# Side-chain choices for a nanobody against a PAS domain-containing protein

The target is a PAS domain-containing protein from Microbacteriaceae.

Target sequence: METTTVNSAELGRIFNALPESYVVVDPAGVIVAATDSFLAATGATRERVLGIDITVAFPDNPDDPDANGTTVLRNAINGVVSSGEDAEIPPQRYDMEQPDGSFDTRYWKPTFLPVFAADGSVEFVLHGAVDVTAQVVADQE

Starting nanobody, numbered sequentially rather than by an antibody scheme: QVQLQESGGGLVQPGGSLRLSCAASGSTFSRYAFGWYRQPPGKQREWVATIDFKGQTNYADSVKGRFAISRDNAKNTVYLQMNDLKPEDTAVYYCNAYSRTGFSWGQGTQVTVSS

Here is the predicted structure of the unmutated complex.
């Protein structure tokens, strides 16, 4: 609970407005919050993703048999939940579904931070995702 | 639009088993993720299990090890095998399909675990 300057609803609006692309999941990987920047970068809406397993909300590209972004994401979240330690993974390909059903090639630099409950258990995982597609594509040429 | 129809609910004793089915009609079943949710009496709907298009599964802690979600793409059907049922598993169970174009829910099937 926010005590003196802002209340919980105001903190929620402040979080949403952060310029960084963040999504927050519970220990099972269910989305409980996302910044406006995350939604813009992924082409999602808050209505479509809140309460949804992050790997369902952002599926692997079905037209790429080597896509494994959901597995990497799941393993990283589970690792943070079990260890209580933050994680950072090298840029990962994770294509984003477009309104027409096609998938755009994307690369992301993901970060994962635990958020602790009072009893010391991991209550949430804060997942940051920076779109690094332009850098990765340039480096591959 | 995907249409979903659950079946297989019923009354069962504690420790018993049930298998729920969710028949999907419409195109592109193989590209969808599916989930099972439940609404216990007087409570909000809660997530139970998910299966993505590749067959990867995830479960709520309360059902892990007792419930198994599966899919049969040839039959356009999703299953929830429920073993070692407990009174707290009593709920209306809903199948859900999730895709870019929409969210689809079934009508629900009642599961009652009572001695």
């Amino acid at each position: 609970m926010e005590t003196t300057t802002v209340n919980s609803a105001e903190l929620g609006r402040i979080f949403n407005a952060l310029p960084e692309s963040y999504v927050v999941v519970d220990p099972a990987g269910v989305i409980v919050a996302a910044t406006d920047s995350f939604l813009a970068a992924t082409g999602a809406t808050r209505e479509r993703v809140l309460g949804i397993d992050i790997t369902v909300a952002f599926p692997d590209n079905p037209d790429d048999p080597d896509a494994n972004g959901t597995t990497v994401l799941r393993n990283a979240i589970n690792g943070v939940v079990s260890s209580g330690e933050d994680a950072e993974i090298p840029p990962q390909r994770y294509d984003m579904e477009q309104p027409d059903g096609s998938f755009d090639t994307r690369y992301w630099k993901p970060t994962f931070l635990p958020v602790f409950a009072a009893d010391g258990s991991v209550e949430f995982v804060l997942h940051g995702a920076v779109d690094v597609t332009a850098q990765v594509v340039a480096d591959q040429e | 639009q995907v249409q979903l129809q659950e079946s297989g609910g019923g009354l069962v004793q504690p420790g018993g088993s049930l298998r729920l089915s969710c028949a999907a009609s419409g195109s592109t079943f193989s590209r969808y993720a599916f989930g099972w949710y439940r609404q216990p009496p007087g409570k909000q709907r809660e997530w139970v299990a998910t299966i993505d298009f590749k067959g990867q599964t995830n479960y709520a802690d309360s059902v892990k090890g007792r419930f198994a979600i599966s899919r049969d793409n040839a039959k356009n059907t999703v299953y929830l095998q429920m073993n070692d049922l407990k009174p707290e598993d009593t709920a209306v169970y809903y199948c859900n399909a999730y895709s870019r174009t929409g969210f689809s829910w079934g009508q629900g099937t009642q599961v009652t675990v009572s001695s």

Every structure here, and every gain, loss or tie in binding, is a computational estimate rather than a measurement.

## CDR3 and position 33 of CDR1

Y98N+R100Q is predicted to strengthen binding to the target. In the binder's CDR3, Y98 lies against target R48, I52, V56 and A57, while the smaller N98 touches V56 and hydrogen-bonds to R48. Binder framework residue Y37 now reaches target I52.

Q100 keeps the arginine's backbone bond to target R48, nestles against F58, M96 and E97, and hydrogen-bonds to the backbone of P59, D95 and E97. An amide both donates and accepts hydrogen bonds, which plausibly suits this exposed main chain, although the two replacements cannot be credited separately. This design becomes the parent, the one the next replacements are made on and compared with.

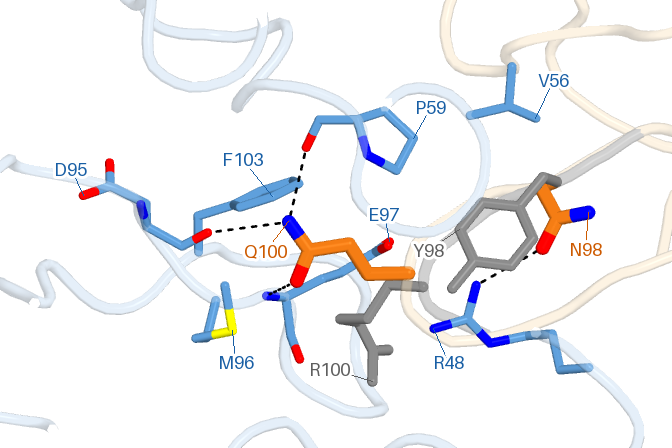
Y98N+R100Q near target R48, V56, P59 and E97, with the old binder laid onto the new pose, old side chains in gray, new ones in orange and target residues in blue. Here and below, any dashes link polar atoms that lie close in one sampled model; the text counts only contacts that most of the models share.

Within the binder, the A33T+S99T change decreases predicted affinity. Position 33 in CDR1 still rests on target V56, and position 99 keeps its backbone bond to target R48. Elsewhere, binder T101 gains a bond to target E97, but CDR2 loses contacts with target A28, D53 and P59. A branched residue at 33 may nudge CDR2 out of place. The parent stays.

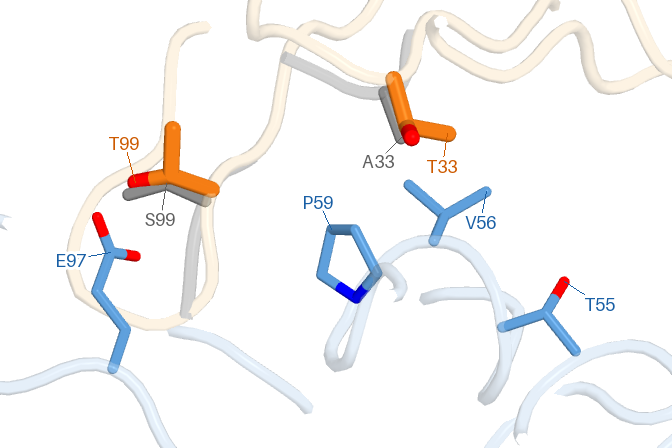
A33T+S99T beside target T55, V56, P59 and E97.

In the modelled complex, S99T+F103Q is an affinity-enhancing change. The binder's F103 lies against target E47 and R48, whereas Q103 stays on R48 and adds a hydrogen bond to its backbone. T99 bonds just as serine does, and new bonds link binder N58 to target D53 and binder T101 to target E97. Since S99T appears in both a loss and a gain, its partners may be what decides the results. Both replacements carry forward.

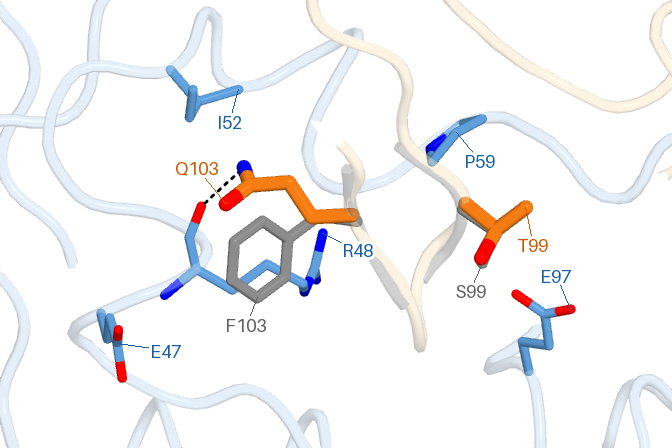
S99T+F103Q with target E47, R48, I52 and E97.

## CDR2 and the patch around target V56

For F53K, the predicted call is worse. In CDR2, F53 covers P59, D60 and P62 of a target loop. Lysine keeps the first two contacts and bonds to the D60 backbone, but it leaves P62 and forms no salt bridge. Binder T101 also loses its backbone bond to target E97. The proline rings probably favor a nonpolar neighbor, despite the acid between them.

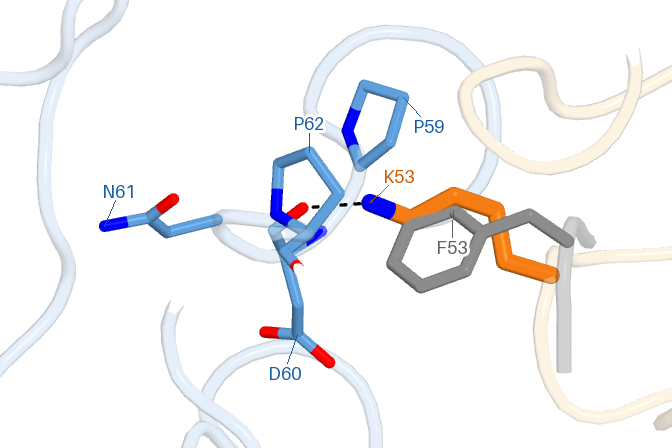
F53K against the target loop from P59 to P62.

The thing to know about N98Y+T99M is that it greatly weakens the predicted interaction. Tyrosine recovers its original contacts with target R48, I52, V56 and A57, and M99 keeps the backbone bond to R48. Meanwhile, binder Y37, T50 and F53 lose their packing on target I52, D53 and P59, respectively. The ring may make its own contacts at its neighbors' expense, though methionine could share the blame.

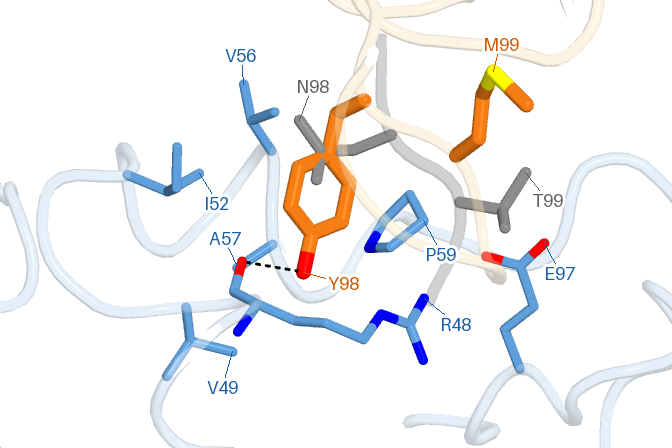
N98Y+T99M among target R48, I52, V56, A57 and E97.

A33Q sharply weakens computed binding. The parent's alanine sits against target V56 and P59. Glutamine keeps both and adds a hydrogen bond to the backbone of target T55, yet the binder's framework loses contact: Y37 with target I52, and W47 with target A28 and V30. The likely reading is that there is room here for little more than a methyl group, and a longer side chain shifts the binder.

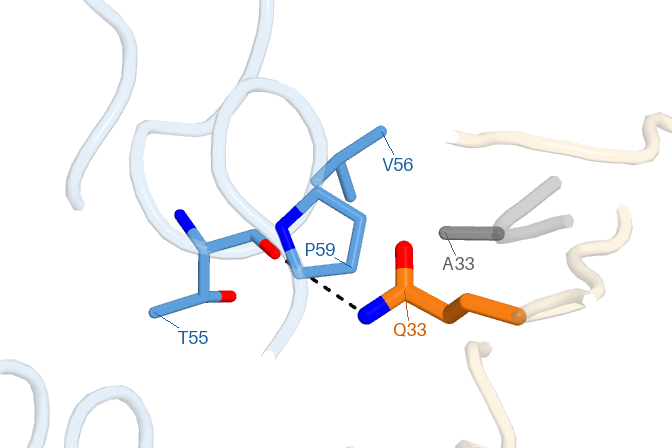
A33Q next to target T55, V56 and P59.

The N58S+T99I change lowers the binder's expected affinity. N58 in CDR2 hydrogen-bonds to target D53 and the backbone of A28 while leaning on R74. The shorter serine makes neither bond and only grazes R74. I99 keeps the backbone bond to target R48 and adds contact with E97, while binder F53 slips off target P59. The missing asparagine bonds are a plausible cause, though this pair does not isolate them.

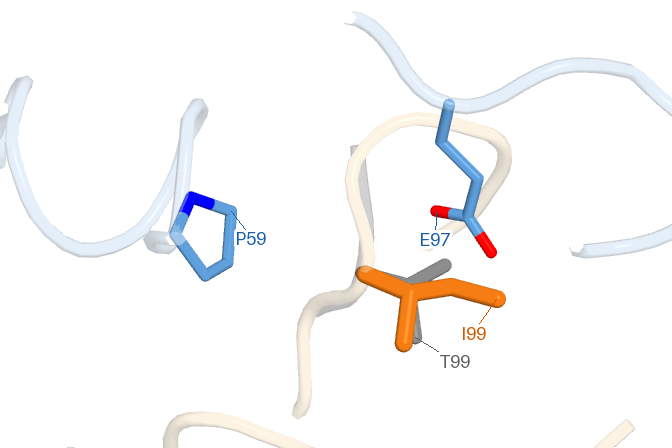
The T99I replacement with target P59 and E97.

For the binder in complex with the target, F53L is predicted to be affinity-enhancing. Leucine retains the contacts with target P59 and P62 and drops the one with D60. Nothing new appears, so the contacts alone do not explain the gain. A compact hydrophobic group may cover the prolines without pressing a ring against the aspartate, which would also fit lysine's poorer showing. L53 joins the parent.

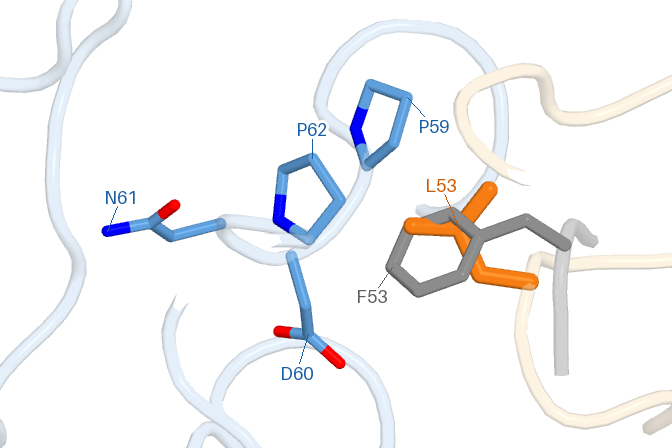
F53L alongside target P59, D60, N61 and P62.

K54R+T57I gets a computed call of worse. Binder K54 forms a salt bridge with target D60 and bonds to the backbone of A67. Arginine trades these for backbone bonds to target N61 and D64, so keeping the charge does not keep the partners. Binder position 57 has no lasting contact with the target as either residue. Binder Y37 gains a bond to the backbone of target D53, but binder N58 loses its bonds to target A28 and D53. These rearrangements may account for the loss.

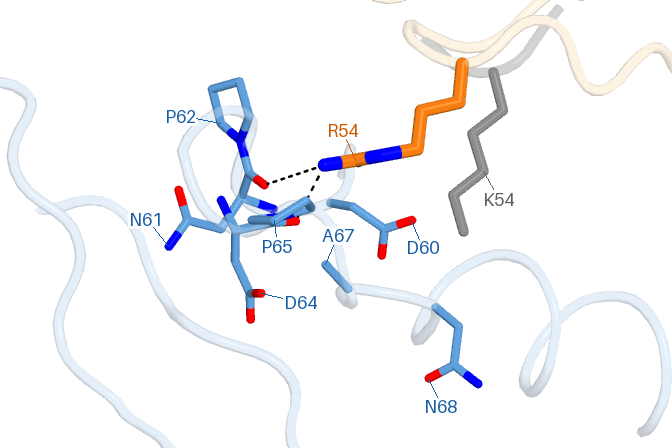
The K54R replacement near target D60, N61, D64 and A67.

What matters about D52Y+N58D is that it weakens the modelled interaction by a large margin. Binder D52 only brushes target T70, while tyrosine reaches and hydrogen-bonds to T55. Binder D58 gains a salt bridge with target R74 but gives up asparagine's bonds to A28 and D53. Binder K54 also abandons its salt bridge with target D60 and picks up P65. Aspartate cannot donate hydrogen bonds as an amide does, and it may be repelled by target D53, but the bulky tyrosine could equally be disturbing CDR2.

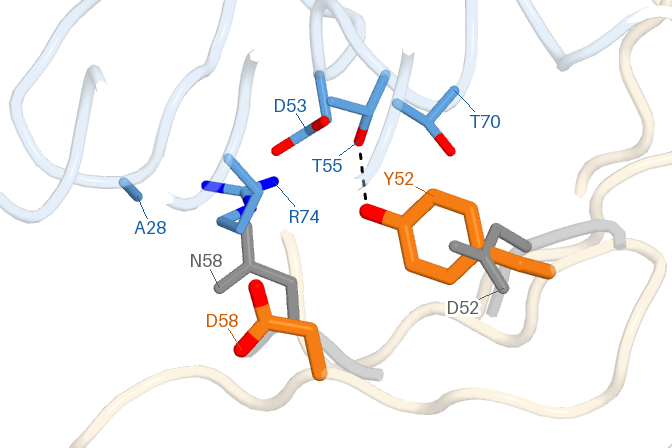
D52Y+N58D with target A28, D53, T55, T70 and R74.

## Around target P59 and E97

T99R+Q103A leaves predicted binding about unchanged. R99 retains the backbone bond to target R48 and adds a salt bridge with E97. A103 still touches target R48 but loses glutamine's hydrogen bond to it. A gain may be cancelling a loss, or both effects may be small. The parent keeps T99 and Q103.

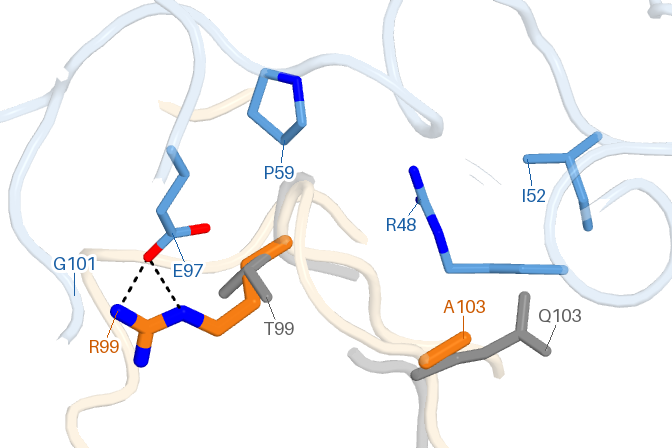
T99R+Q103A near target R48, I52, P59 and E97.

Within the binder, Q100K greatly decreases predicted affinity. The parent's glutamine fits against target F58, P59, M96 and E97 and bonds to the surrounding main chain. With lysine, the complex has no reliable predicted arrangement, so there are no new contacts to read. Lysine's side chain can donate hydrogen bonds but cannot accept them, and it probably cannot reproduce the amide's network.

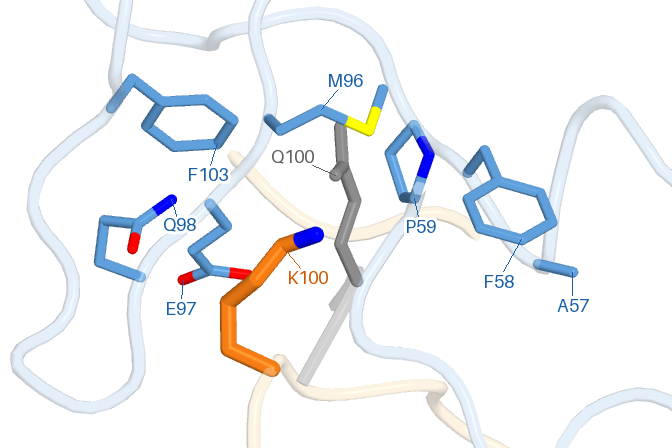
Q100K laid onto the parent's pose, with target F58, P59, M96 and E97.

The L53F+Q103A variant is computed to be affinity-reducing. Phenylalanine again touches target D60 as well as P59 and P62, and alanine again gives up the bond to the target R48 backbone. Undoing the favorable leucine replacement could be enough to explain this, so the cost of Q103A remains uncertain.

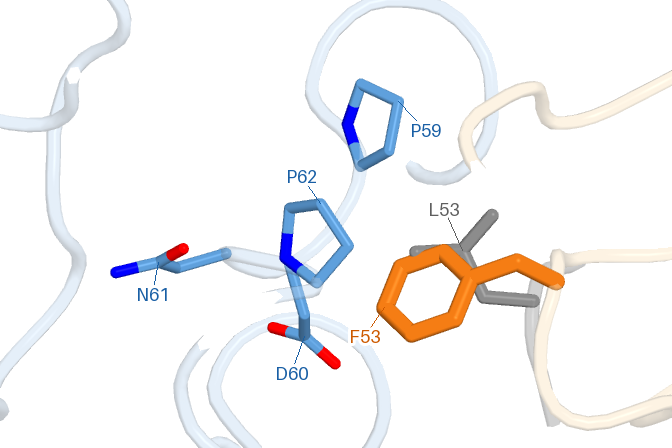
The L53F replacement beside target P59, D60 and P62.

For A33W+Q100L, the predicted call is far worse. The binder has no dependable placement on the target, so any explanation rests on the parent's contacts. Tryptophan puts a large ring system where alanine meets target V56 and P59, and leucine cannot make glutamine's side-chain bonds to the backbone of target P59, D95 and E97. Given A33Q and Q100K, either replacement might suffice.

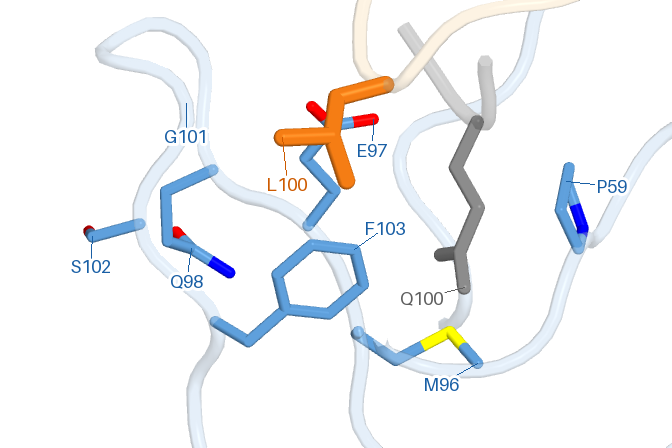
The Q100L replacement laid onto the parent's pose, near target P59, M96, E97 and Q98.

The thing to know about Q100E is that it severely weakens the expected interaction. Again, no trustworthy bound structure emerges. Glutamate has nearly the shape of glutamine, so chemistry is a likelier cause than size. Its carboxylate cannot donate hydrogen bonds to backbone carbonyls, and it would bring negative charge close to target D95 and E97.

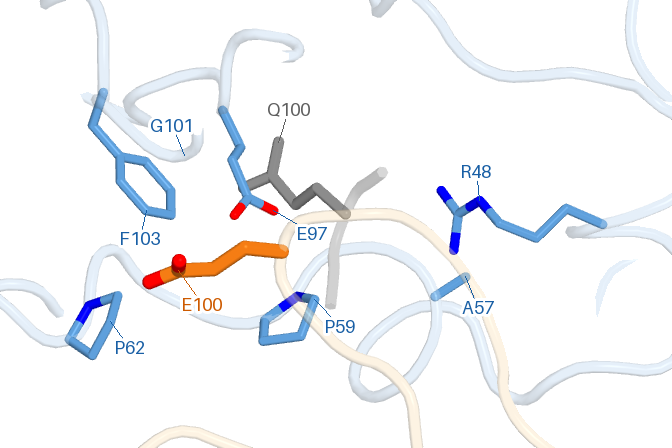
Q100E laid onto the parent's pose, with target R48, A57, P59 and E97.

## Beside target D53 and E97

T50Y is predicted to weaken binding. T50 in CDR2 touches target D53 and V56 and hydrogen-bonds to D53. Tyrosine still touches both but bonds to target R74 instead, and binder T101 loses its backbone bond to target E97. Threonine seems to hold its hydroxyl at a suitable distance for D53, which the longer tyrosine overshoots.

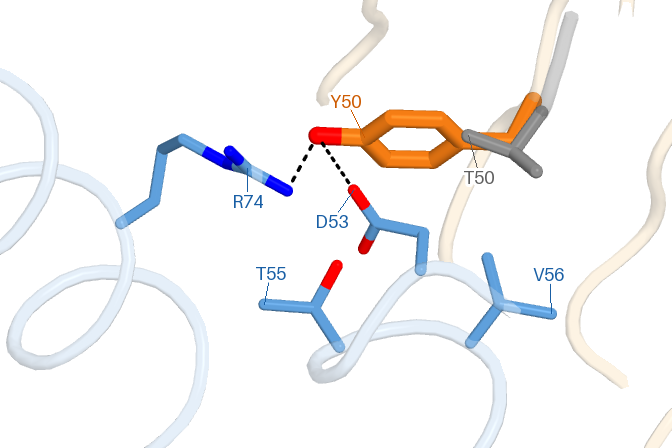
T50Y among target D53, T55, V56 and R74.

The T99E change greatly decreases the binder's modelled affinity. The backbone bond to target R48, which survives with serine, threonine, methionine, isoleucine and arginine, dwindles to a glancing contact. Because arginine here can pair with target E97, a reasonable inference is that glutamate is repelled by that same residue and pulls CDR3 out of position.

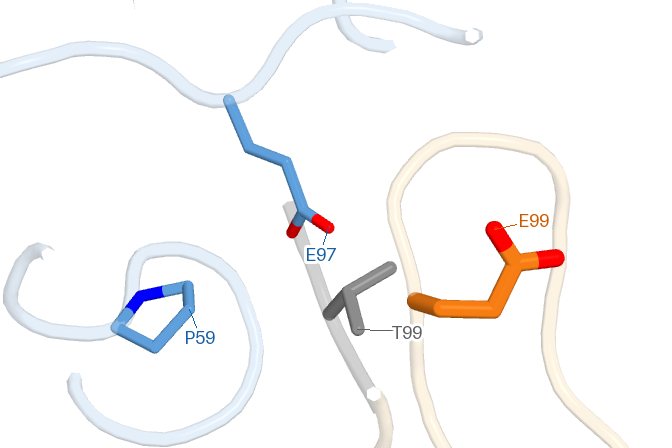
T99E next to target P59 and E97.

## The whole interface

The best design carries F53L+Y98N+S99T+R100Q+F103Q. It is predicted to bind far better than the starting nanobody, and its interface is modelled with confidence.

Final sequence: QVQLQESGGGLVQPGGSLRLSCAASGSTFSRYAFGWYRQPPGKQREWVATIDLKGQTNYADSVKGRFAISRDNAKNTVYLQMNDLKPEDTAVYYCNANTQTGQSWGQGTQVTVSS

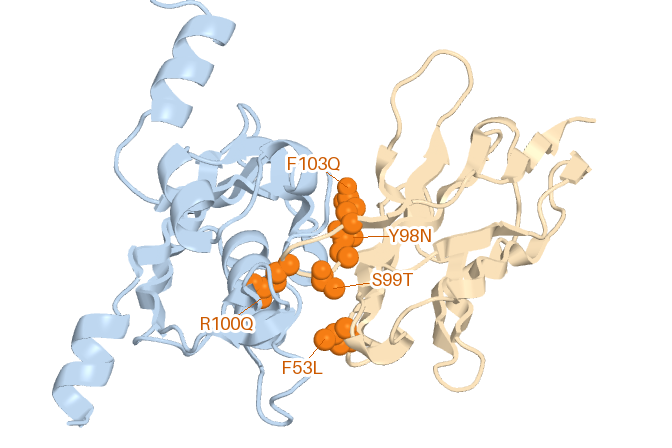
The final complex, with the target in pale blue, the binder in pale orange and the side chains that differ from the start as orange spheres.

In CDR3, the predictions favor glutamine at 100, whose neutral amide bonds to the target backbone at P59, D95 and E97. They also favor asparagine at 98 over target V56 and glutamine at 103 against target R48, although both preferences come from paired replacements. Position 99 holds target R48 through its backbone and keeps that bond with a range of non-acidic side chains.

Elsewhere in the binder, they favor a tiny residue at 33, a short hydroxyl-bearing one at 50 for target D53, and leucine at 53 against the target's prolines. Lysine at 54 pairs with target D60, and asparagine at 58 links target A28 and D53. Framework Y37 and W47 complete the surface against target I52, A28 and V30.

The predictions disfavor either charge at 100, an acid at 99, extra bulk at 33 or 50, and lysine at 53. They also argue for checking the whole interface after a replacement, because a new hydrogen bond often comes with lost contacts elsewhere.